# Side-chain swaps at a nanobody interface with CHIT_2

The target is the CHIT_2 protein from Pancrustacea, possibly a single domain of it. Its site combines a largely hydrophobic surface with several acidic side chains.

Target sequence: MKTFIVVAAVLVAGASAQDSFKCPDDFGFYPHHISCDKYWKCDNNVAELKTCGNGLAFDASDSKFLTENCDYIHNVECGERSQLEPPISTPHCERLYGIFADDKKCDTFWNCWNGEASRYQCSPGLAYDREARVCMWADQVPECRNEGLNN

Starting nanobody (VHH) sequence: EVQLVESGGGLVQPGGSLRLSCAASGRTFRLYPMGWYRQAPGKGRELVAGISPTGSRTGYADSVKGRFTISRDNAKNTLYLQMNSLRPEDTAVYYCAFLLLEPVGPGGLKLDYWGQGTLVTVSS

Predicted starting complex, target first:
């Protein structure tokens, strides 16, 4: 005899968690309460859940809620909105959108747009600093101290 | 609109000190790396110091390492450069910059915005 409680309540609760949102105004763009890459588009008082591209996040800085803006995650203050969609990766791109350090060369980083990677190289003597998100003097980037000039 | 206003330049004798400030306007200051550039007469512009968005990482050109200190106050949207042991070769117009990595089209990046600059003259 199998007991398969469906824990079903749990299982049925496995029906996707539906967010609901009551539009504060007849038109606007509002942050999702937990997900940094999701937002509510309100149009004619009807809320539609929207998701930014993979690697982008919704910029909630417009106090008038009139700007539909998804920007690179590092350009957005997510605050308590800690969730993101799982990564969708392509060669050199950990997510479809973003700026990523190269796995092997310290002087190289990739700009990813819809999964298409464009290669960039720091000036001679510099290396890409992942924390600063800028090229810095290679002997001053902790992850790259042993490489000096990149080849 | 993002604006950067440098101040604190002036005339100083060799061995002296100056502290440069850069007031930034705009809500994005704390999210971006910042830097100080300088341009001496007849030369190209060079980066002399850089700082991460939180201030946890800094870097310096060899010509200023040990003498200059970059810092930032994100609550005041202000970038600083403390310049000690100044030398005549430090004479230049100094600029602060946002070091922005933004796409400007397929395969392109926008790397920085400039302030208007402040003149530092080191002479006896």
């Amino acid at each position: 005899m199998k007991t398969f409680i469906v824990v079903a309540a749990v299982l049925v609760a496995g029906a996707s968690a539906q967010d609901s949102f009551k539009c504060p105004d007849d038109f606007g763009f509002y942050p999702h309460h937990i997900s940094c890459d999701k937002y509510w588009k309100c149009d004619n008082n009807v809320a539609e859940l929207k998701t930014c591209g993979n690697g982008l996040a919704f910029d909630a800085s417009d106090s008038k809620f009139l700007t539909e803006n998804c920007d690179y995650i590092h350009n957005v203050e997510c605050g308590e909105r800690s969730q993101l969609e799982p990564p969708i990766s392509t060669p050199h791109c950990e997510r479809l959108y973003g700026i990523f350090a190269d796995d092997k060369k310290c002087d190289t980083f990739w700009n990813c747009w819809n999964g298409e990677a464009s290669r960039y190289q720091c000036s001679p003597g510099l290396a890409y600093d992942r924390e600063a998100r800028v090229c810095m003097w290679a002997d001053q980037v902790p992850e790259c101290r042993n490489e000096g000039l990149n080849n | 609109e993002v604006q950067l206003v440098e101040s604190g330049g002036g005339l100083v004798q060799p061995g002296g000190s100056l502290r440069l400030s850069c007031a930034a306007s705009g809500r994005t200051f704390r999210l971006y790396p910042m830097g100080w550039y300088r341009q001496a007469p007849g030369k190209g512009r060079e980066l002399v110091a850089g700082i991460s968005p939180t201030g946890s990482r800094t870097g310096y050109a060899d010509s200023v390492k040990g003498r200059f200190t970059i810092s930032r106050d994100n609550a005041k949207n202000t970038l600083y450069l403390q310049m000690n042991s100044l030398r005549p070769e430090d004479t230049a117009v100094y600029y602060c910059a946002f070091l922005l990595l933004e796409p400007v089209g397929p395969g392109g990046l926008k790397l920085d915005y400039w302030g208007q600059g402040t003149l530092v003259t080191v002479s006896s």

Numbering is sequential along each chain and follows no antibody scheme. The target's nonpolar and aromatic surface includes Ile99, Phe109, Tyr120, Tyr128, Ala132, Val134, Met136 and Trp137, and its acidic residues include Glu77, Asp129, Glu131, Asp139 and Glu143.

Each variant is compared with the template, meaning the best design so far. All structures and outcomes reflect a computed view of the interface, not a laboratory measurement.

## CDR2 and CDR1

With tyrosine in place of binder Arg57, predicted affinity falls far below that of the starting template. The arginine forms salt bridges with target Asp129, Glu131 and Glu143 and lies against Pro142. The variant cannot be placed reliably, plausibly because a neutral ring cannot pair with this acidic cluster.

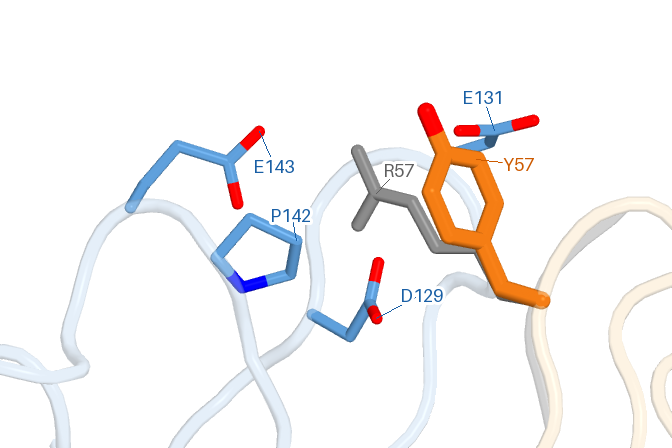
Tyrosine (orange) in place of binder Arg57 (gray), overlaid on the template's pose, with target Asp129, Glu131, Pro142 and Glu143 (blue). These views use one predicted model apiece and draw its polar contacts as dashes; the text goes by what most predictions agree on, which may be fewer bonds.

Relative to the template, leucine in place of binder Tyr32 with methionine in place of Thr58 greatly weakens the modelled association. Tyr32 only grazes target Asn75, as Thr58 does target Met136 and Gln140. No dependable complex emerges, and such light contacts do not explain why.

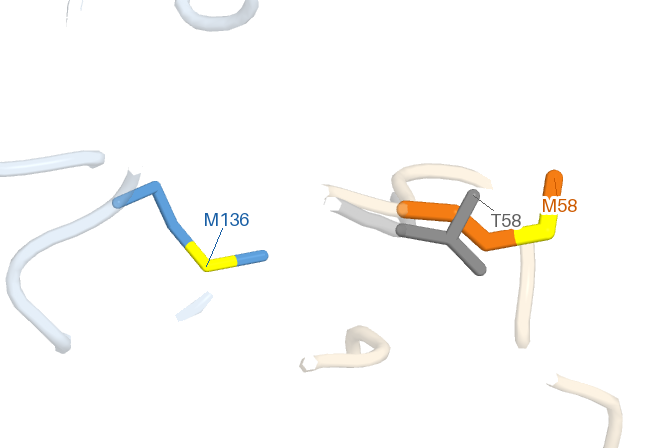
Methionine in place of binder Thr58, beside target Met136.

## CDR3 and CDR1

With threonine in place of binder Gly108, binding is expected to increase. Glycine has no persistent contact, whereas threonine brushes target Asn111 and Tyr120. Binder Leu109 also gains packing against target Ile99 and a backbone hydrogen bond to Tyr120, suggesting that a less flexible residue helps position the loop. This variant becomes the template.

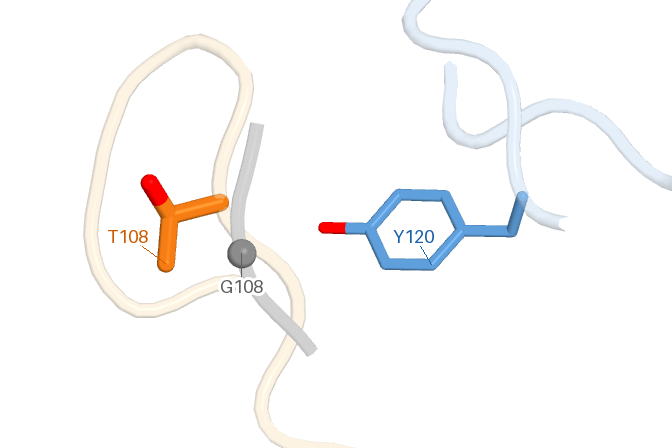
Threonine in place of binder Gly108, beside target Tyr120.

Tryptophan in place of binder Leu31 brings predicted binding down. Both residues rest against target Asn75 and Glu77 and make a backbone hydrogen bond to Arg133. The larger ring finds no new partner, and the contacts leave the decline unexplained.

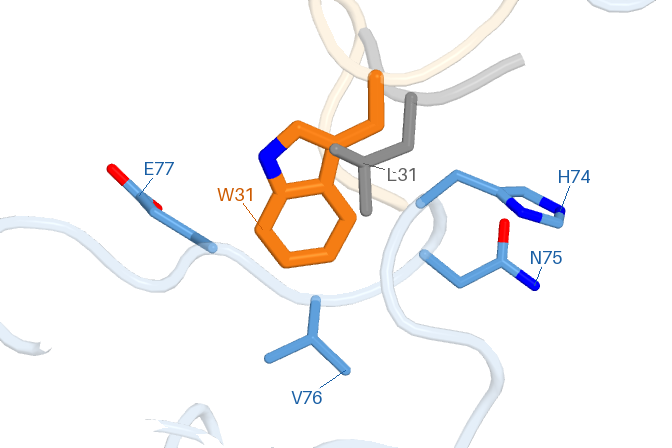
Tryptophan in place of binder Leu31, with target His74, Asn75, Val76 and Glu77.

With serine in place of binder Pro33 and leucine in place of Pro103, computed affinity increases. Position 33 trades packing on target Val134 for a hydrogen bond to the Ala132 backbone, while position 103 leaves target Tyr72 and Trp113 without finding a stable partner.

The binder also shifts: its Arg57 gains packing on target Asp129, and its Leu101 on target Val134. Binder Gly107 loses a backbone hydrogen bond to target Tyr120, and binder Leu109 stops packing against target Ile99 and Asn111. The serine's hydrogen bond may help, but neither swap is tested alone. Both enter the template.

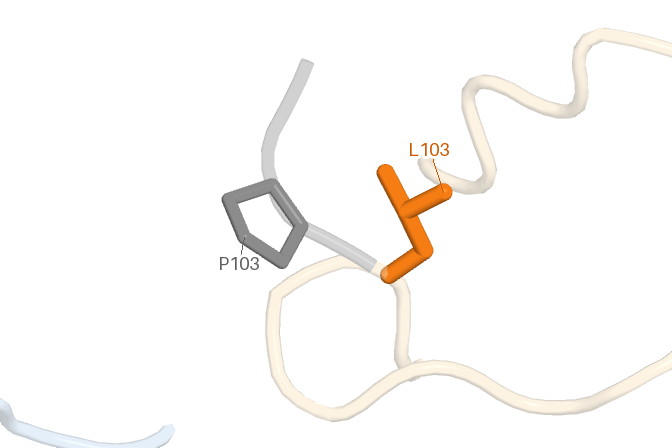
Leucine in place of binder Pro103, with the old binder overlaid on the new pose and no target residue near enough to draw.

Glycine in place of binder Leu100 with proline in place of Leu101 weakens the predicted association. Position 100 touches the target only lightly in either form. Leu101, however, nestles among target Ile99, Phe109, Tyr128, Arg133 and Val134, of which proline retains only Phe109. Lost hydrophobic packing is a likely cause, although either swap could also reshape the loop.

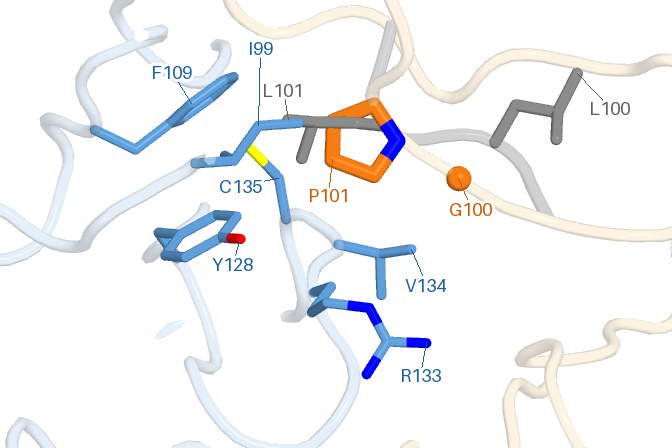
Proline in place of binder Leu101 and glycine in place of Leu100, with target Ile99, Phe109, Tyr128, Arg133 and Val134.

With leucine in place of binder Ser33 and proline in place of Leu101, binding is expected to decrease sharply. No reliable arrangement is found. The swaps remove both the hydroxyl that bonds to target Ala132 and the leucine that covers the target's hydrophobic patch, losses that may compound each other.

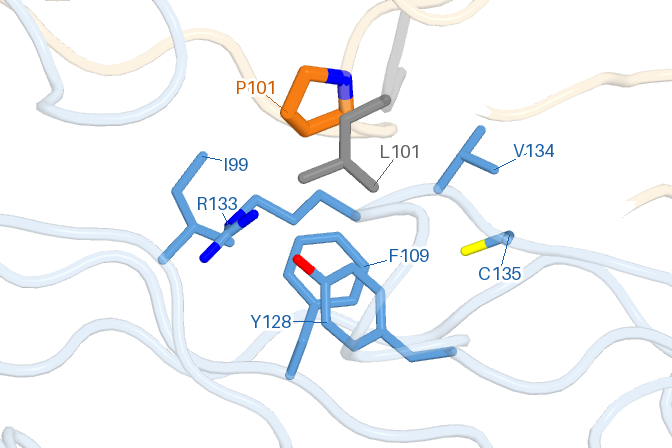
Proline in place of binder Leu101, with target Ile99, Phe109, Tyr128, Arg133 and Val134.

## CDR2 and the target stretch from Asp129 to Glu143

Aspartate in place of binder Gly50 with asparagine in place of Ser52 sends modelled binding far down. Gly50 skims target Met136 and Trp137, and Ser52 sits against target Ala132. The variant's position is uncertain, but a charge beside nonpolar residues or added bulk at either site could be responsible.

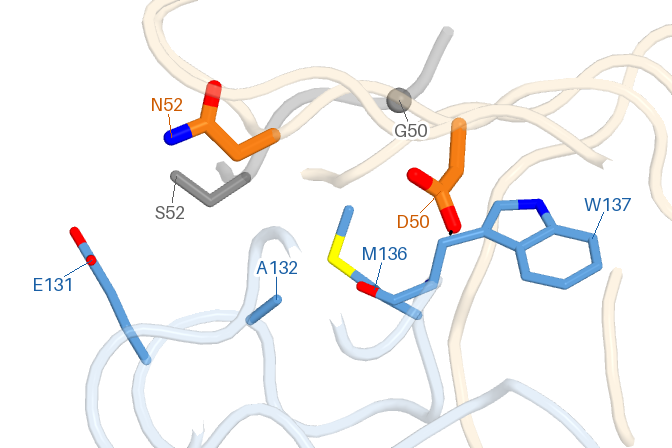
Aspartate in place of binder Gly50 and asparagine in place of Ser52, with target Glu131, Ala132, Met136 and Trp137.

With histidine in place of binder Leu31 and leucine in place of Arg57, predicted affinity decreases steeply. In the template, Leu31 lies against target Asn75 and Val76, and Arg57 pairs with target Asp129 and Glu143. The variant has no well-defined placement, which fits a need for positive charge at 57, though the histidine may contribute.

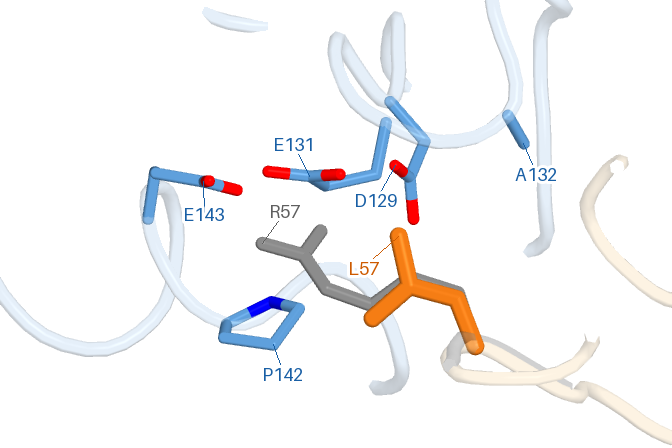
Leucine in place of binder Arg57, overlaid on the template's pose, with target Asp129, Glu131, Pro142 and Glu143.

Relative to the template, tyrosine in place of binder Gly59 with isoleucine in place of Val104 strengthens the computed association. Glycine scarcely reaches target Met136, Trp137 and Gln140. Tyrosine packs against these residues as well as Ala132 and Asp129, and hydrogen-bonds to Asp129. Binder Leu47 gains packing on target Met136, while position 104 goes from no lasting contact to grazing target Ser123. The ring appears to fill vacant space, though this variant does not separate the swaps. Both are carried forward.

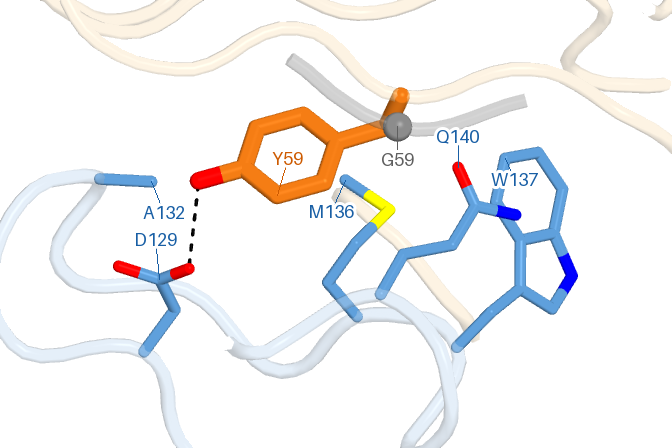
Tyrosine in place of binder Gly59, with target Asp129, Ala132, Met136, Trp137 and Gln140.

With histidine in place of binder Ser56 and methionine in place of Tyr59, binding is expected to fall far below the template's. Position 56 stays in marginal contact with target Glu131. Methionine still meets target Met136, Trp137 and Gln140 but loses Asp129 and Ala132. That loss may outweigh new hydrogen bonds from binder Ser52 and Thr54 to target Glu131, although an effect of histidine cannot be excluded.

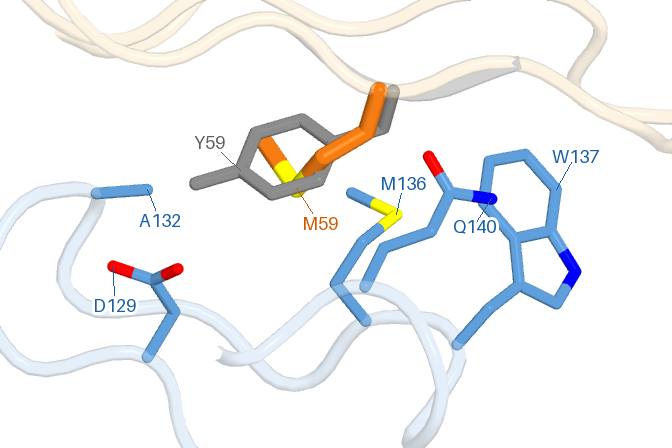
Methionine in place of binder Tyr59, with target Asp129, Ala132, Met136, Trp137 and Gln140.

## Around target Ala132

Asparagine in place of binder Ser33 takes predicted binding sharply down. It keeps the hydrogen bond to the target Ala132 backbone and adds packing on Val134. However, binder Ser52 and Tyr59 no longer pack against target Ala132, nor Tyr59 against target Asp129. The larger side chain seems to disturb its neighbours' fit.

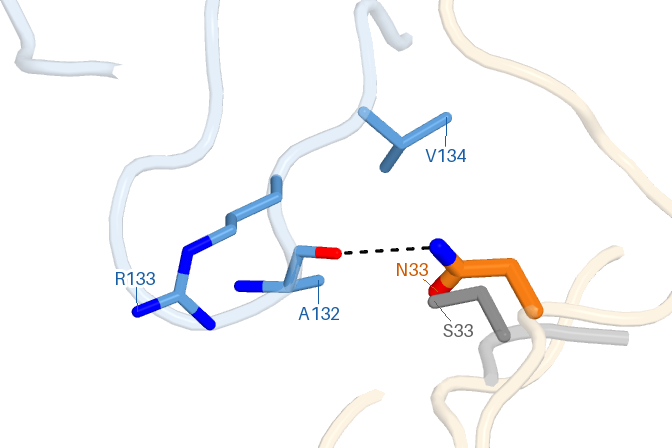
Asparagine in place of binder Ser33, with target Ala132, Arg133 and Val134.

With glutamate in place of binder Tyr59, modelled affinity decreases greatly. No trustworthy complex results. The swap removes the ring lying against target Met136 and Trp137, and probably sets a repelling charge near target Asp129, where tyrosine supplies a hydrogen bond.

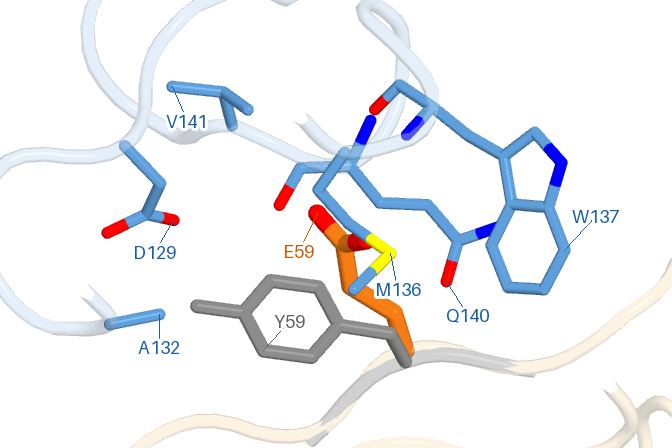
Glutamate in place of binder Tyr59, overlaid on the template's pose, with target Asp129, Ala132, Met136, Trp137 and Gln140.

Tryptophan in place of binder Ser33 with tyrosine in place of Gly105 severely weakens the predicted association. Ser33 bonds to the target Ala132 backbone, whereas Gly105 has no regular partner. The variant cannot be positioned with confidence, perhaps through crowding at 33 or a change in CDR3 shape.

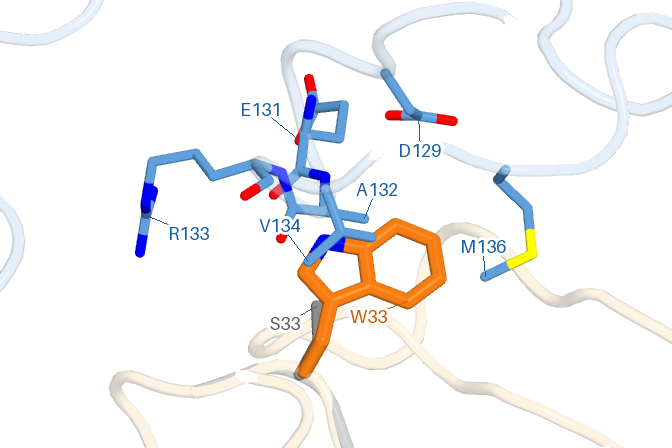
Tryptophan in place of binder Ser33, overlaid on the template's pose, with target Asp129, Glu131, Ala132, Arg133, Val134 and Met136.

With tyrosine in place of binder Thr28 and valine in place of Ser33, binding is expected to drop steeply. Thr28 only brushes target Glu77, and the variant's placement is unresolved. Branched valine cannot supply serine's side-chain hydrogen bond, a possible cause that cannot be separated from the swap at 28.

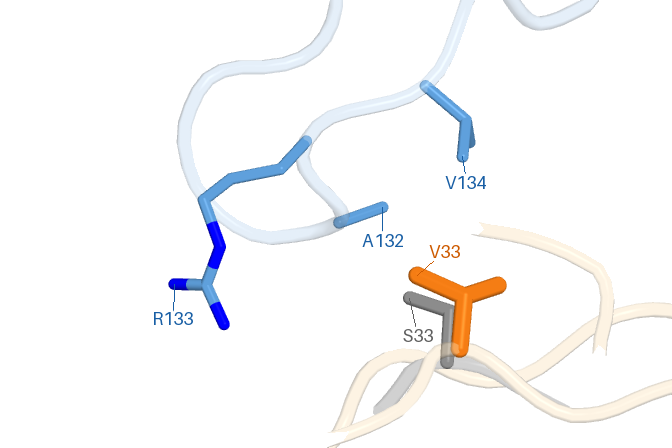
Valine in place of binder Ser33, overlaid on the template's pose, with target Ala132, Arg133 and Val134.

## CDR1 and the target stretch from His74 to Glu77

Tryptophan in place of binder Leu31, now on the current template, moves computed binding down. It preserves leucine's packing on target Asn75 and Val76 and adds a backbone hydrogen bond to Arg133. Again, the contacts do not account for the loss.

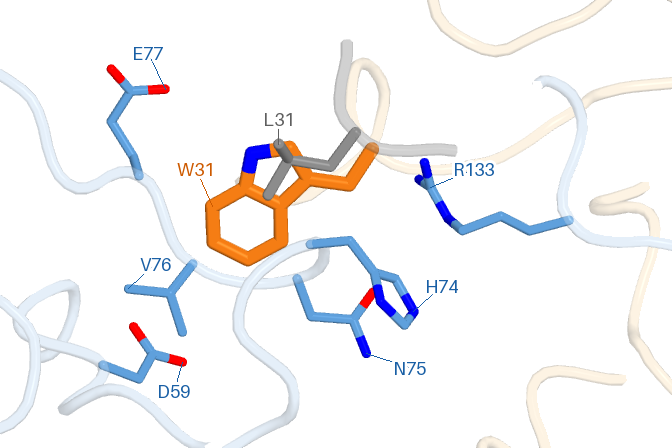
Tryptophan in place of binder Leu31, with target Asp59, His74, Asn75, Val76, Glu77 and Arg133.

With phenylalanine in place of binder Leu31 and glutamine in place of Tyr32, predicted affinity is roughly maintained. Phenylalanine retains target Asn75 and Val76, adding packing on Glu77 and a backbone hydrogen bond to Arg133. Position 32 still grazes target Asn75, and binder Arg27 gains a hydrogen bond to target Ser61. The extra contacts bring no evident advantage, and the template stands.

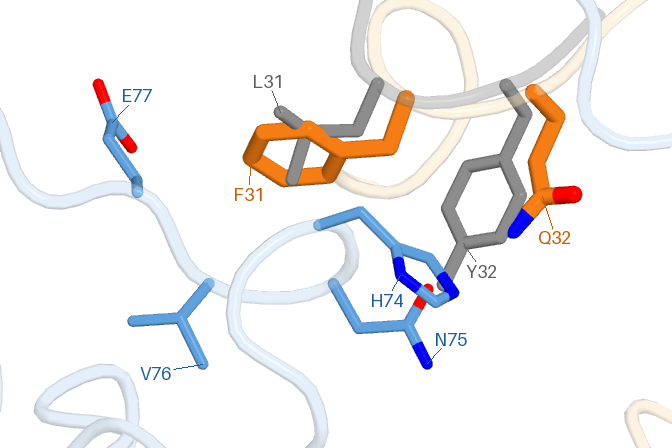
Phenylalanine in place of binder Leu31 and glutamine in place of Tyr32, with target His74, Asn75, Val76 and Glu77.

## The whole interface

The best design carries serine in place of Pro33, tyrosine in place of Gly59, leucine in place of Pro103, isoleucine in place of Val104 and threonine in place of Gly108. It is predicted to bind far better than the starting nanobody, and its interface is modelled with confidence.

Final sequence: EVQLVESGGGLVQPGGSLRLSCAASGRTFRLYSMGWYRQAPGKGRELVAGISPTGSRTYYADSVKGRFTISRDNAKNTLYLQMNSLRPEDTAVYYCAFLLLELIGPGTLKLDYWGQGTLVTVSS

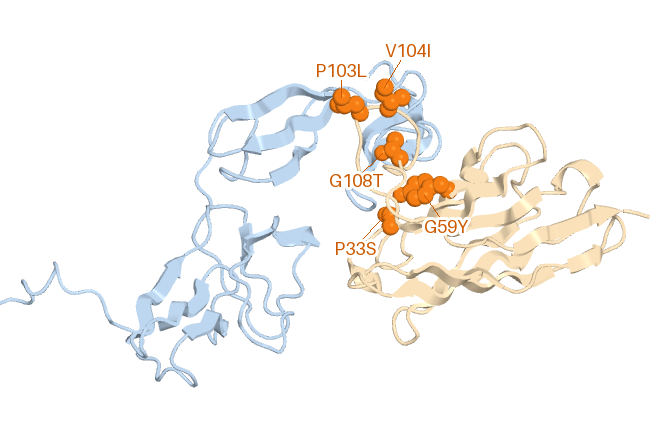
The final complex, with the target pale blue, the binder pale orange and side chains that differ from the start as orange spheres.

The predictions favor a binder fitted closely to the target stretch from Tyr128 to Glu143. They prefer arginine at binder position 57, facing the acidic cluster, and tyrosine at 59, combining broad packing with a hydrogen bond to target Asp129. Binder position 33 appears to need a small hydrogen-bond donor such as serine. Leucine at 101 covers the hydrophobic patch around target Phe109 and Tyr128, while binder framework Leu47 and Ala61 meet target Trp137. In CDR3, threonine is preferred to glycine at 108.

The same predictions argue against removing the charge at binder position 57, placing an acid at 59, enlarging Ser33 or putting tryptophan at 31. Less certainly, because the evidence comes from paired swaps, they also disfavor proline at 101, methionine at 59 and larger polar or charged side chains at 50 and 52.